# Reading a minibinder interface on a GntR-type protein

A tryptophan, with its broad ring and hydrogen-bonding NH, is the most distinctive residue at this site on an HTH gntR-type domain-containing protein from Actinomycetes. The binder is a helical miniprotein of 63 residues.

Target sequence: MLVSPVRHSPLGEQLLDQLRALIVRGELAAGTHLVEGWVAENFGVSRGPVRDALRQLELEGLVETRRRGVFVRGLTDTDLVELYSLRGALEGLAIRTVRANRSTVDWSVVDDVLARMREHAEQGDPARFAAADLDFHSAFFELAGNRRLAATWAMHRPIFAAMLDVTNTRDRDLRPIADDHAELAGTVKDGTERDALAQLTEHLDGSRDRMRASLAELAERPAS

Starting binder sequence: MTKEELEKRLAELFKELKATGKPAAERLTPASFINAMSAAGGEEEQRPVAEHWIRELEEALPS

The site combines target helix residues, including Trp38, Glu41 and Asn42, with a loop running from Glu27 to Leu34. All structures and binding outcomes here are computational estimates, and none has been measured. Each variant mutates the binder and is built from, and compared with, the best design so far.

## 1. F33Y

Problem: Binder Phe33, in helix 3, rests against target Asn42. What does F33Y do?

Solution: Predicted binding is improved, and F33Y is carried forward. Tyr33 keeps the contact with target Asn42. A hydroxyl-bearing ring may suit this polar neighbour, although no new hydrogen bond to the target appears.

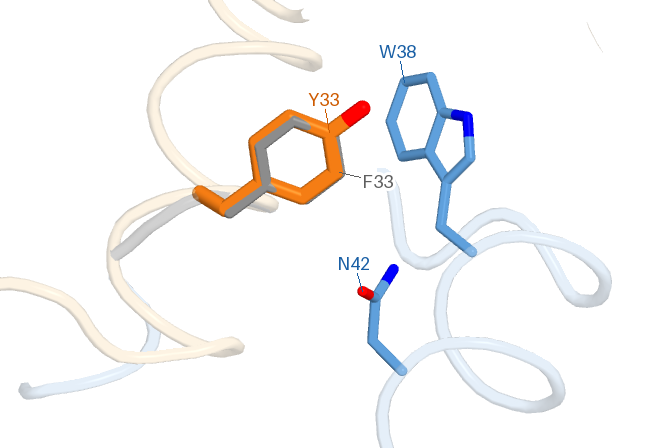
F33Y beside target Trp38 and Asn42, with the old side chain gray, the new one orange and target residues blue. The close-ups each come from a single predicted structure, whose polar contacts are dashed; a bond that most other predictions lack is treated as absent in the text.

## 2. N35A

Problem: Binder Asn35, in helix 3, hydrogen-bonds to target Thr32 and the backbone of target Glu27 and Ala29. How does N35A fare?

Solution: Predicted binding is greatly reduced, so Asn35 stays. The variant cannot be placed reliably on the target. Alanine's methyl group forms no hydrogen bonds, which probably costs the binder its hold on the loop.

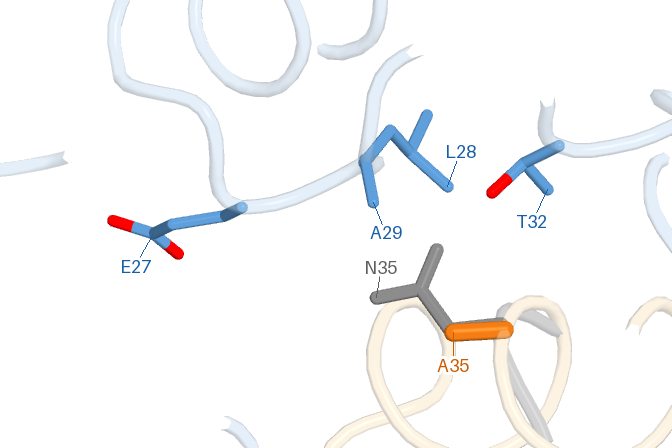
N35A laid onto the earlier design's pose, with target Glu27, Leu28, Ala29 and Thr32.

## 3. E26D

Problem: Binder Glu26, in helix 2, has no lasting contact with the target. What follows from E26D?

Solution: Predicted binding is essentially unchanged, and the mutation is not kept. Asp26 also lacks a consistent target partner, so shortening the side chain while preserving its charge presumably matters little.

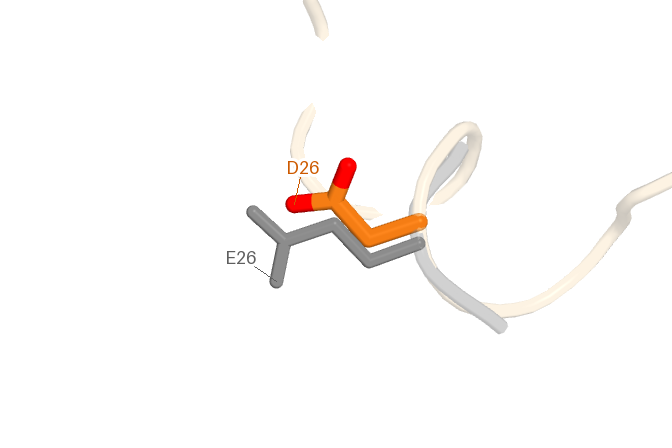
E26D, with no target residue close enough to be drawn.

## 4. A31M

Problem: Binder Ala31, in helix 3, sits against target Leu22 and Leu28. What is the effect of A31M?

Solution: Ala31 stays, because predicted binding is sharply reduced. No dependable binding arrangement emerges. Methionine matches the leucines in being hydrophobic, but there may be room for little more than a methyl group.

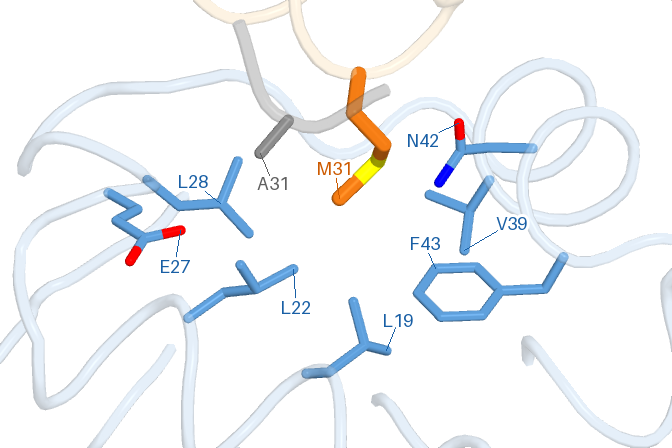
A31M among target Leu19, Leu22, Glu27, Leu28, Val39, Asn42 and Phe43.

## 5. K8R

Problem: Binder Lys8, in helix 1, grazes target Glu41. How does K8R compare?

Solution: Predicted binding is about the same, and Lys8 is retained. Arg8 meets target Glu41 just as lightly, suggesting that either positive side chain serves at this edge of the interface.

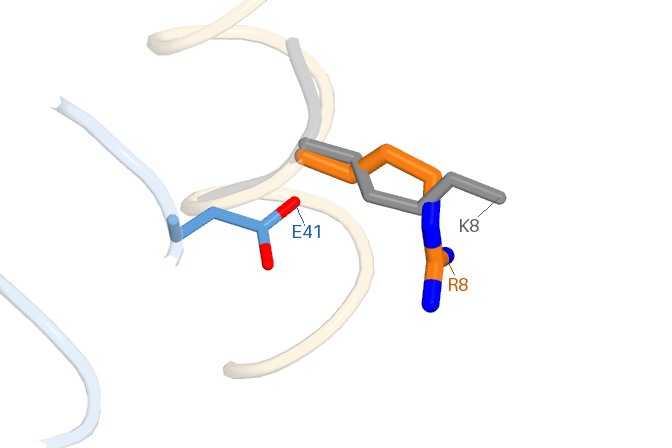
K8R near target Glu41.

## 6. K8Y/M37I

Problem: Binder Lys8 brushes target Glu41, while binder Met37, in helix 3, lies against target Trp38. What happens with K8Y/M37I?

Solution: Predicted binding is greatly reduced, and neither mutation is kept. The binder's placement becomes uncertain. Branched isoleucine may fit the tryptophan ring less well than flexible methionine, and tyrosine removes a positive charge near a glutamate, but the two effects cannot be separated.

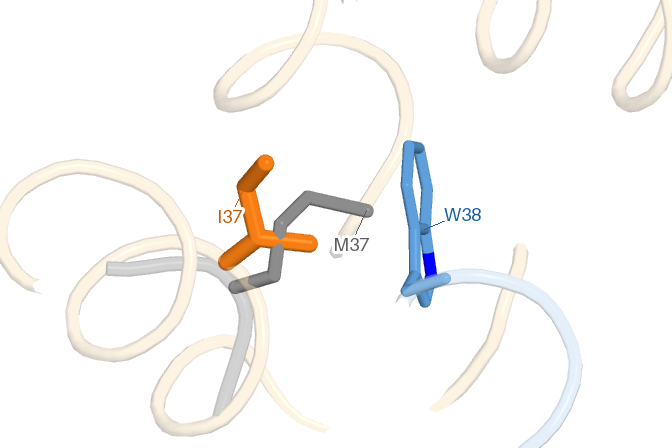
M37I beside target Trp38.

## 7. F14L/P48K

Problem: Binder Phe14, in helix 1, contacts target Asn42, and binder Pro48, in helix 4, has no regular target partner. What does F14L/P48K do?

Solution: Predicted binding is improved, and both mutations join F33Y. Leu14 only skims target Asn42, which binder Ala11 now contacts, while Lys48 makes no persistent target contact. The smaller leucine may let helix 1 settle differently, or replacing proline may steady helix 4. Neither mutation can be credited alone.

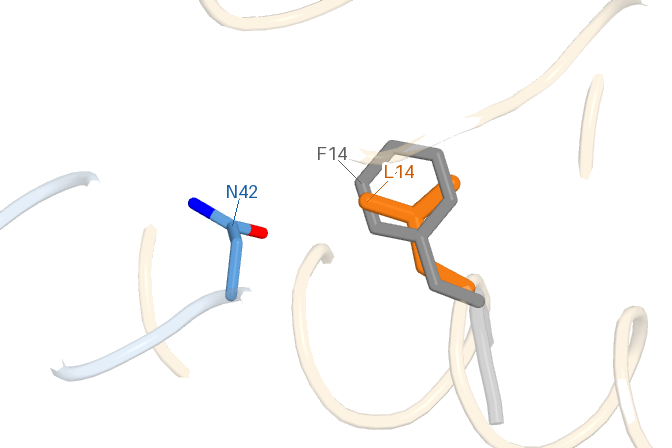
F14L beside target Asn42.

## 8. A31I

Problem: Binder Ala31 nestles against target Leu22 and Leu28. How does A31I fare?

Solution: This variant is dropped, with predicted binding strongly reduced. It yields no trustworthy model of the complex. Branched isoleucine shares the outcome of flexible methionine, which points to size as the likely obstacle.

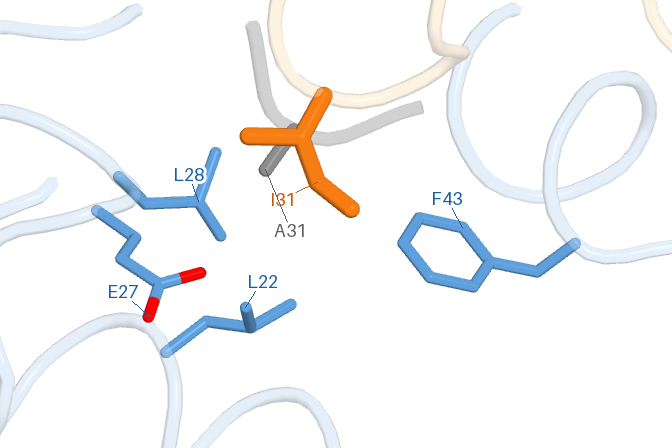
A31I with target Leu22, Glu27, Leu28 and Phe43.

## 9. N35T

Problem: Binder Asn35 forms hydrogen bonds with the target loop at Glu27, Ala29 and Thr32. What results from N35T?

Solution: Predicted binding is greatly reduced, and Asn35 remains. Thr35 only brushes target Glu27, Leu28, Ala29 and Thr32, without the hydrogen bonds. Binder Ile34 gains contact with target Phe43, while binder Ala11 loses target Asn42. Taken with N35A, this suggests that the loop needs the reach and geometry of asparagine's amide, which a shorter polar side chain cannot supply.

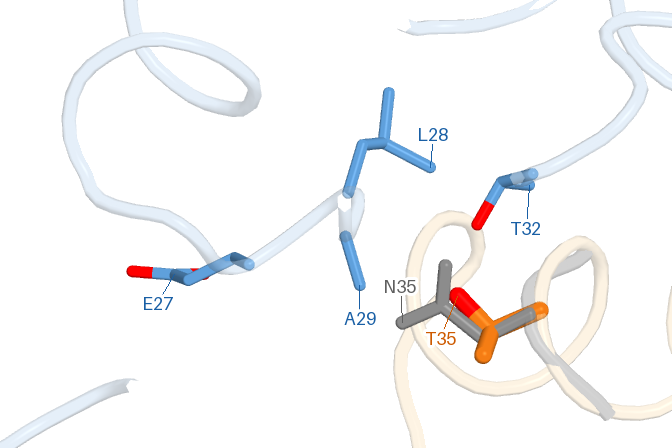
N35T with target Glu27, Leu28, Ala29 and Thr32.

## 10. Y33T/I34E

Problem: In binder helix 3, Tyr33 leans on target Asn42, and Ile34 fits against target Leu28, Trp38 and Val39. What does Y33T/I34E do?

Solution: Both mutations are set aside, as predicted binding is severely reduced. The bound position is no longer well defined. Putting a charge against hydrophobic residues is probably costly, though losing the tyrosine ring may also contribute.

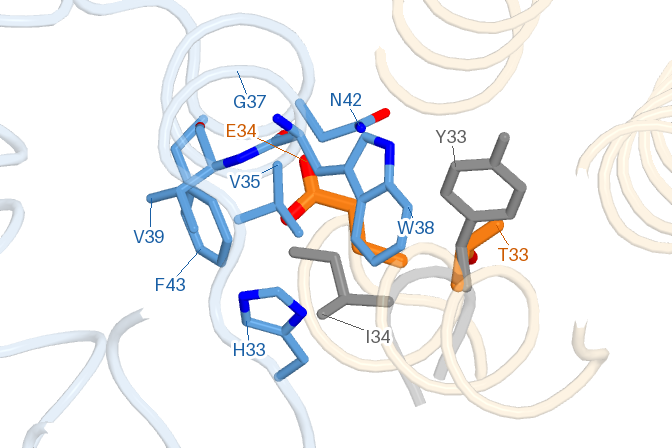
Y33T/I34E laid onto the earlier design's pose, with target His33, Val35, Gly37, Trp38, Val39, Asn42 and Phe43.

## 11. A11H

Problem: Binder Ala11, in helix 1, lies against target Glu41 and Asn42. How does A11H compare?

Solution: Predicted binding is reduced, so Ala11 stays. His11 keeps both contacts and adds a hydrogen bond to the backbone of target Glu41, so the contacts do not explain the loss. Perhaps the larger ring hinders the close approach of helix 1.

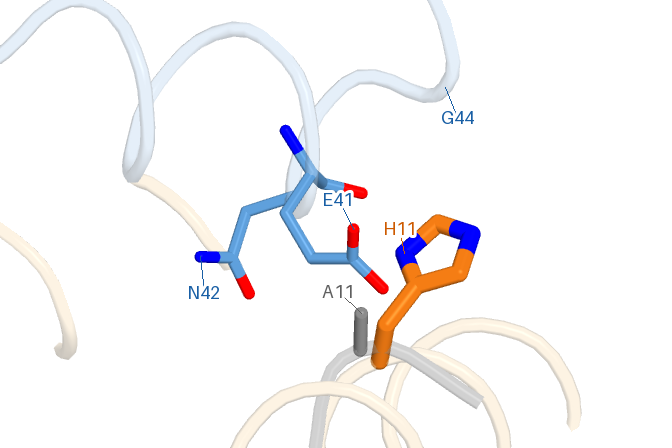
A11H with target Glu41, Asn42 and Gly44.

## 12. K8R

Problem: With F14L/P48K now present, binder Lys8 still lightly touches target Glu41. What does K8R do in this setting?

Solution: Once again, predicted binding is effectively unchanged, and Lys8 stays. Arg8 preserves the charge and the marginal contact, which probably accounts for the similar result.

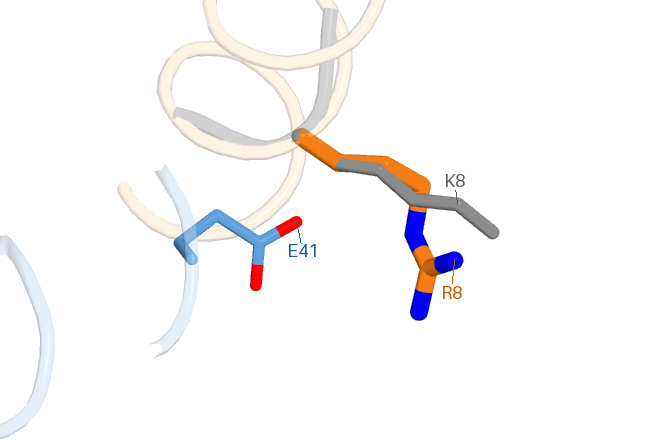
K8R beside target Glu41.

## 13. A11Y/M37G

Problem: Binder Ala11 contacts target Glu41 and Asn42, and binder Met37 rests on target Trp38. What follows from A11Y/M37G?

Solution: Predicted binding is greatly reduced, and the pair is discarded. The modelled complex is too uncertain to assign contacts. Tyrosine may crowd the target helix, while glycine removes a side chain that met the tryptophan and may loosen binder helix 3. Either or both could be responsible.

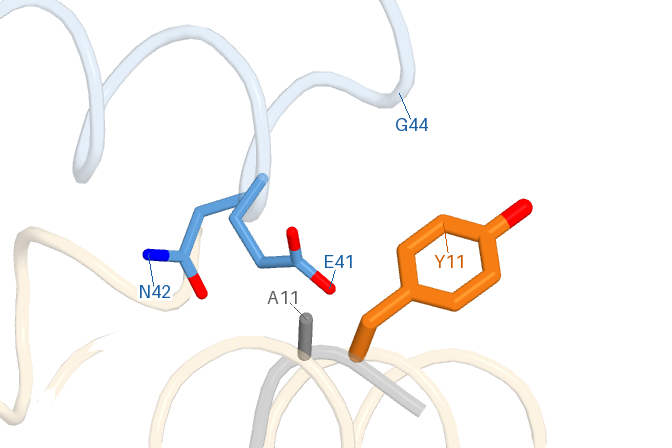
A11Y laid onto the earlier design's pose, with target Glu41, Asn42 and Gly44.

## 14. E7K/A31L

Problem: Binder Glu7, in helix 1, skims target Trp38, Glu41 and Asn42, while binder Ala31 meets target Leu22 and Leu28. How does E7K/A31L fare?

Solution: Neither mutation is kept, since predicted binding is sharply reduced. The binder has no reliable position on the target. Crowding by Leu31 would agree with A31M and A31I, but the charge reversal at position 7 may play a part too.

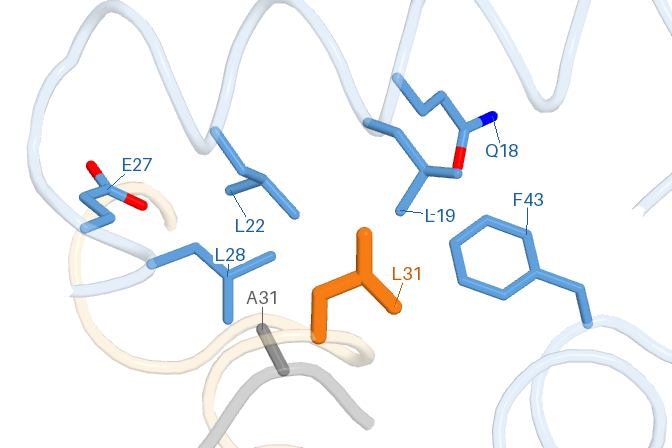
A31L among target Gln18, Leu19, Leu22, Glu27, Leu28 and Phe43.

## 15. L10V

Problem: Binder Leu10, in helix 1, makes glancing contact with target Asn42. What is the effect of L10V?

Solution: Predicted binding is greatly improved, making this the best design so far. Val10 touches target Asn42 just as faintly, so its own contacts do not explain the gain. A shorter side chain may subtly change how helix 1 sits.

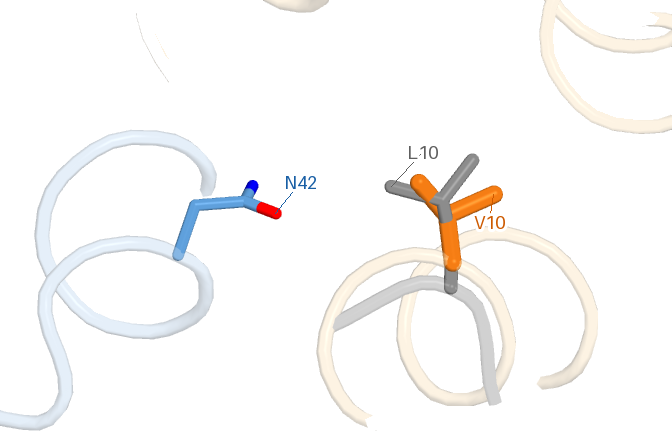
L10V near target Asn42.

## 16. E7V

Problem: In the best design so far, binder Glu7 hydrogen-bonds to target Trp38. What does E7V do?

Solution: Predicted binding is reduced, and Glu7 is retained. Val7 rests against target Trp38 and Glu41, but its side chain cannot accept a hydrogen bond from the tryptophan's NH. The new packing apparently does not make up for that loss.

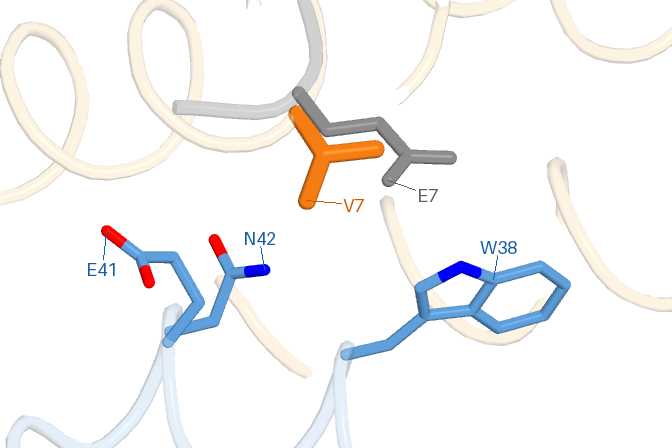
E7V with target Trp38, Glu41 and Asn42.

## What this target wants from a binder

The best design overall carries L10V/F14L/F33Y/P48K. Its predicted binding is greatly improved over the start, and its interface is modelled with confidence.

Final binder sequence: MTKEELEKRVAELLKELKATGKPAAERLTPASYINAMSAAGGEEEQRKVAEHWIRELEEALPS

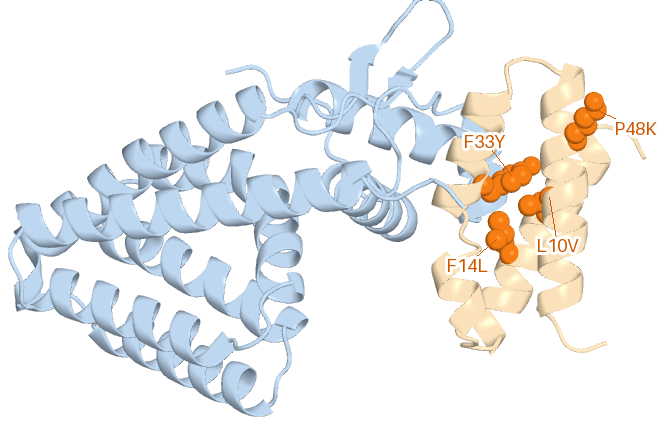
The whole final complex, with the target pale blue, the binder pale orange and side chains that differ from the start as orange spheres.

The predictions favor an interface carried by binder helix 3. Position 31 needs a small side chain, alanine, against target Leu22 and Leu28, and position 35 needs asparagine's hydrogen bonds to the target loop. Tyrosine is preferred to phenylalanine at position 33. Hydrophobic Ile34 and Met37 both meet target Trp38 and appear worth keeping, although each is mutated only alongside another residue. Two untested binder residues extend this face: Pro30 contacts target Asn42 and Phe43, and Ser38 hydrogen-bonds to the backbone of target His33.

In binder helix 1, the predictions favor Glu7 for its hydrogen bond to target Trp38, valine over leucine at position 10, and a small Ala11. Binder Leu14 is favored as a pair with Lys48 in helix 4. The changes to avoid in the binder are added bulk at positions 31 and 11, loss of the amide at 35, valine at 7 and, probably, a charge at 34.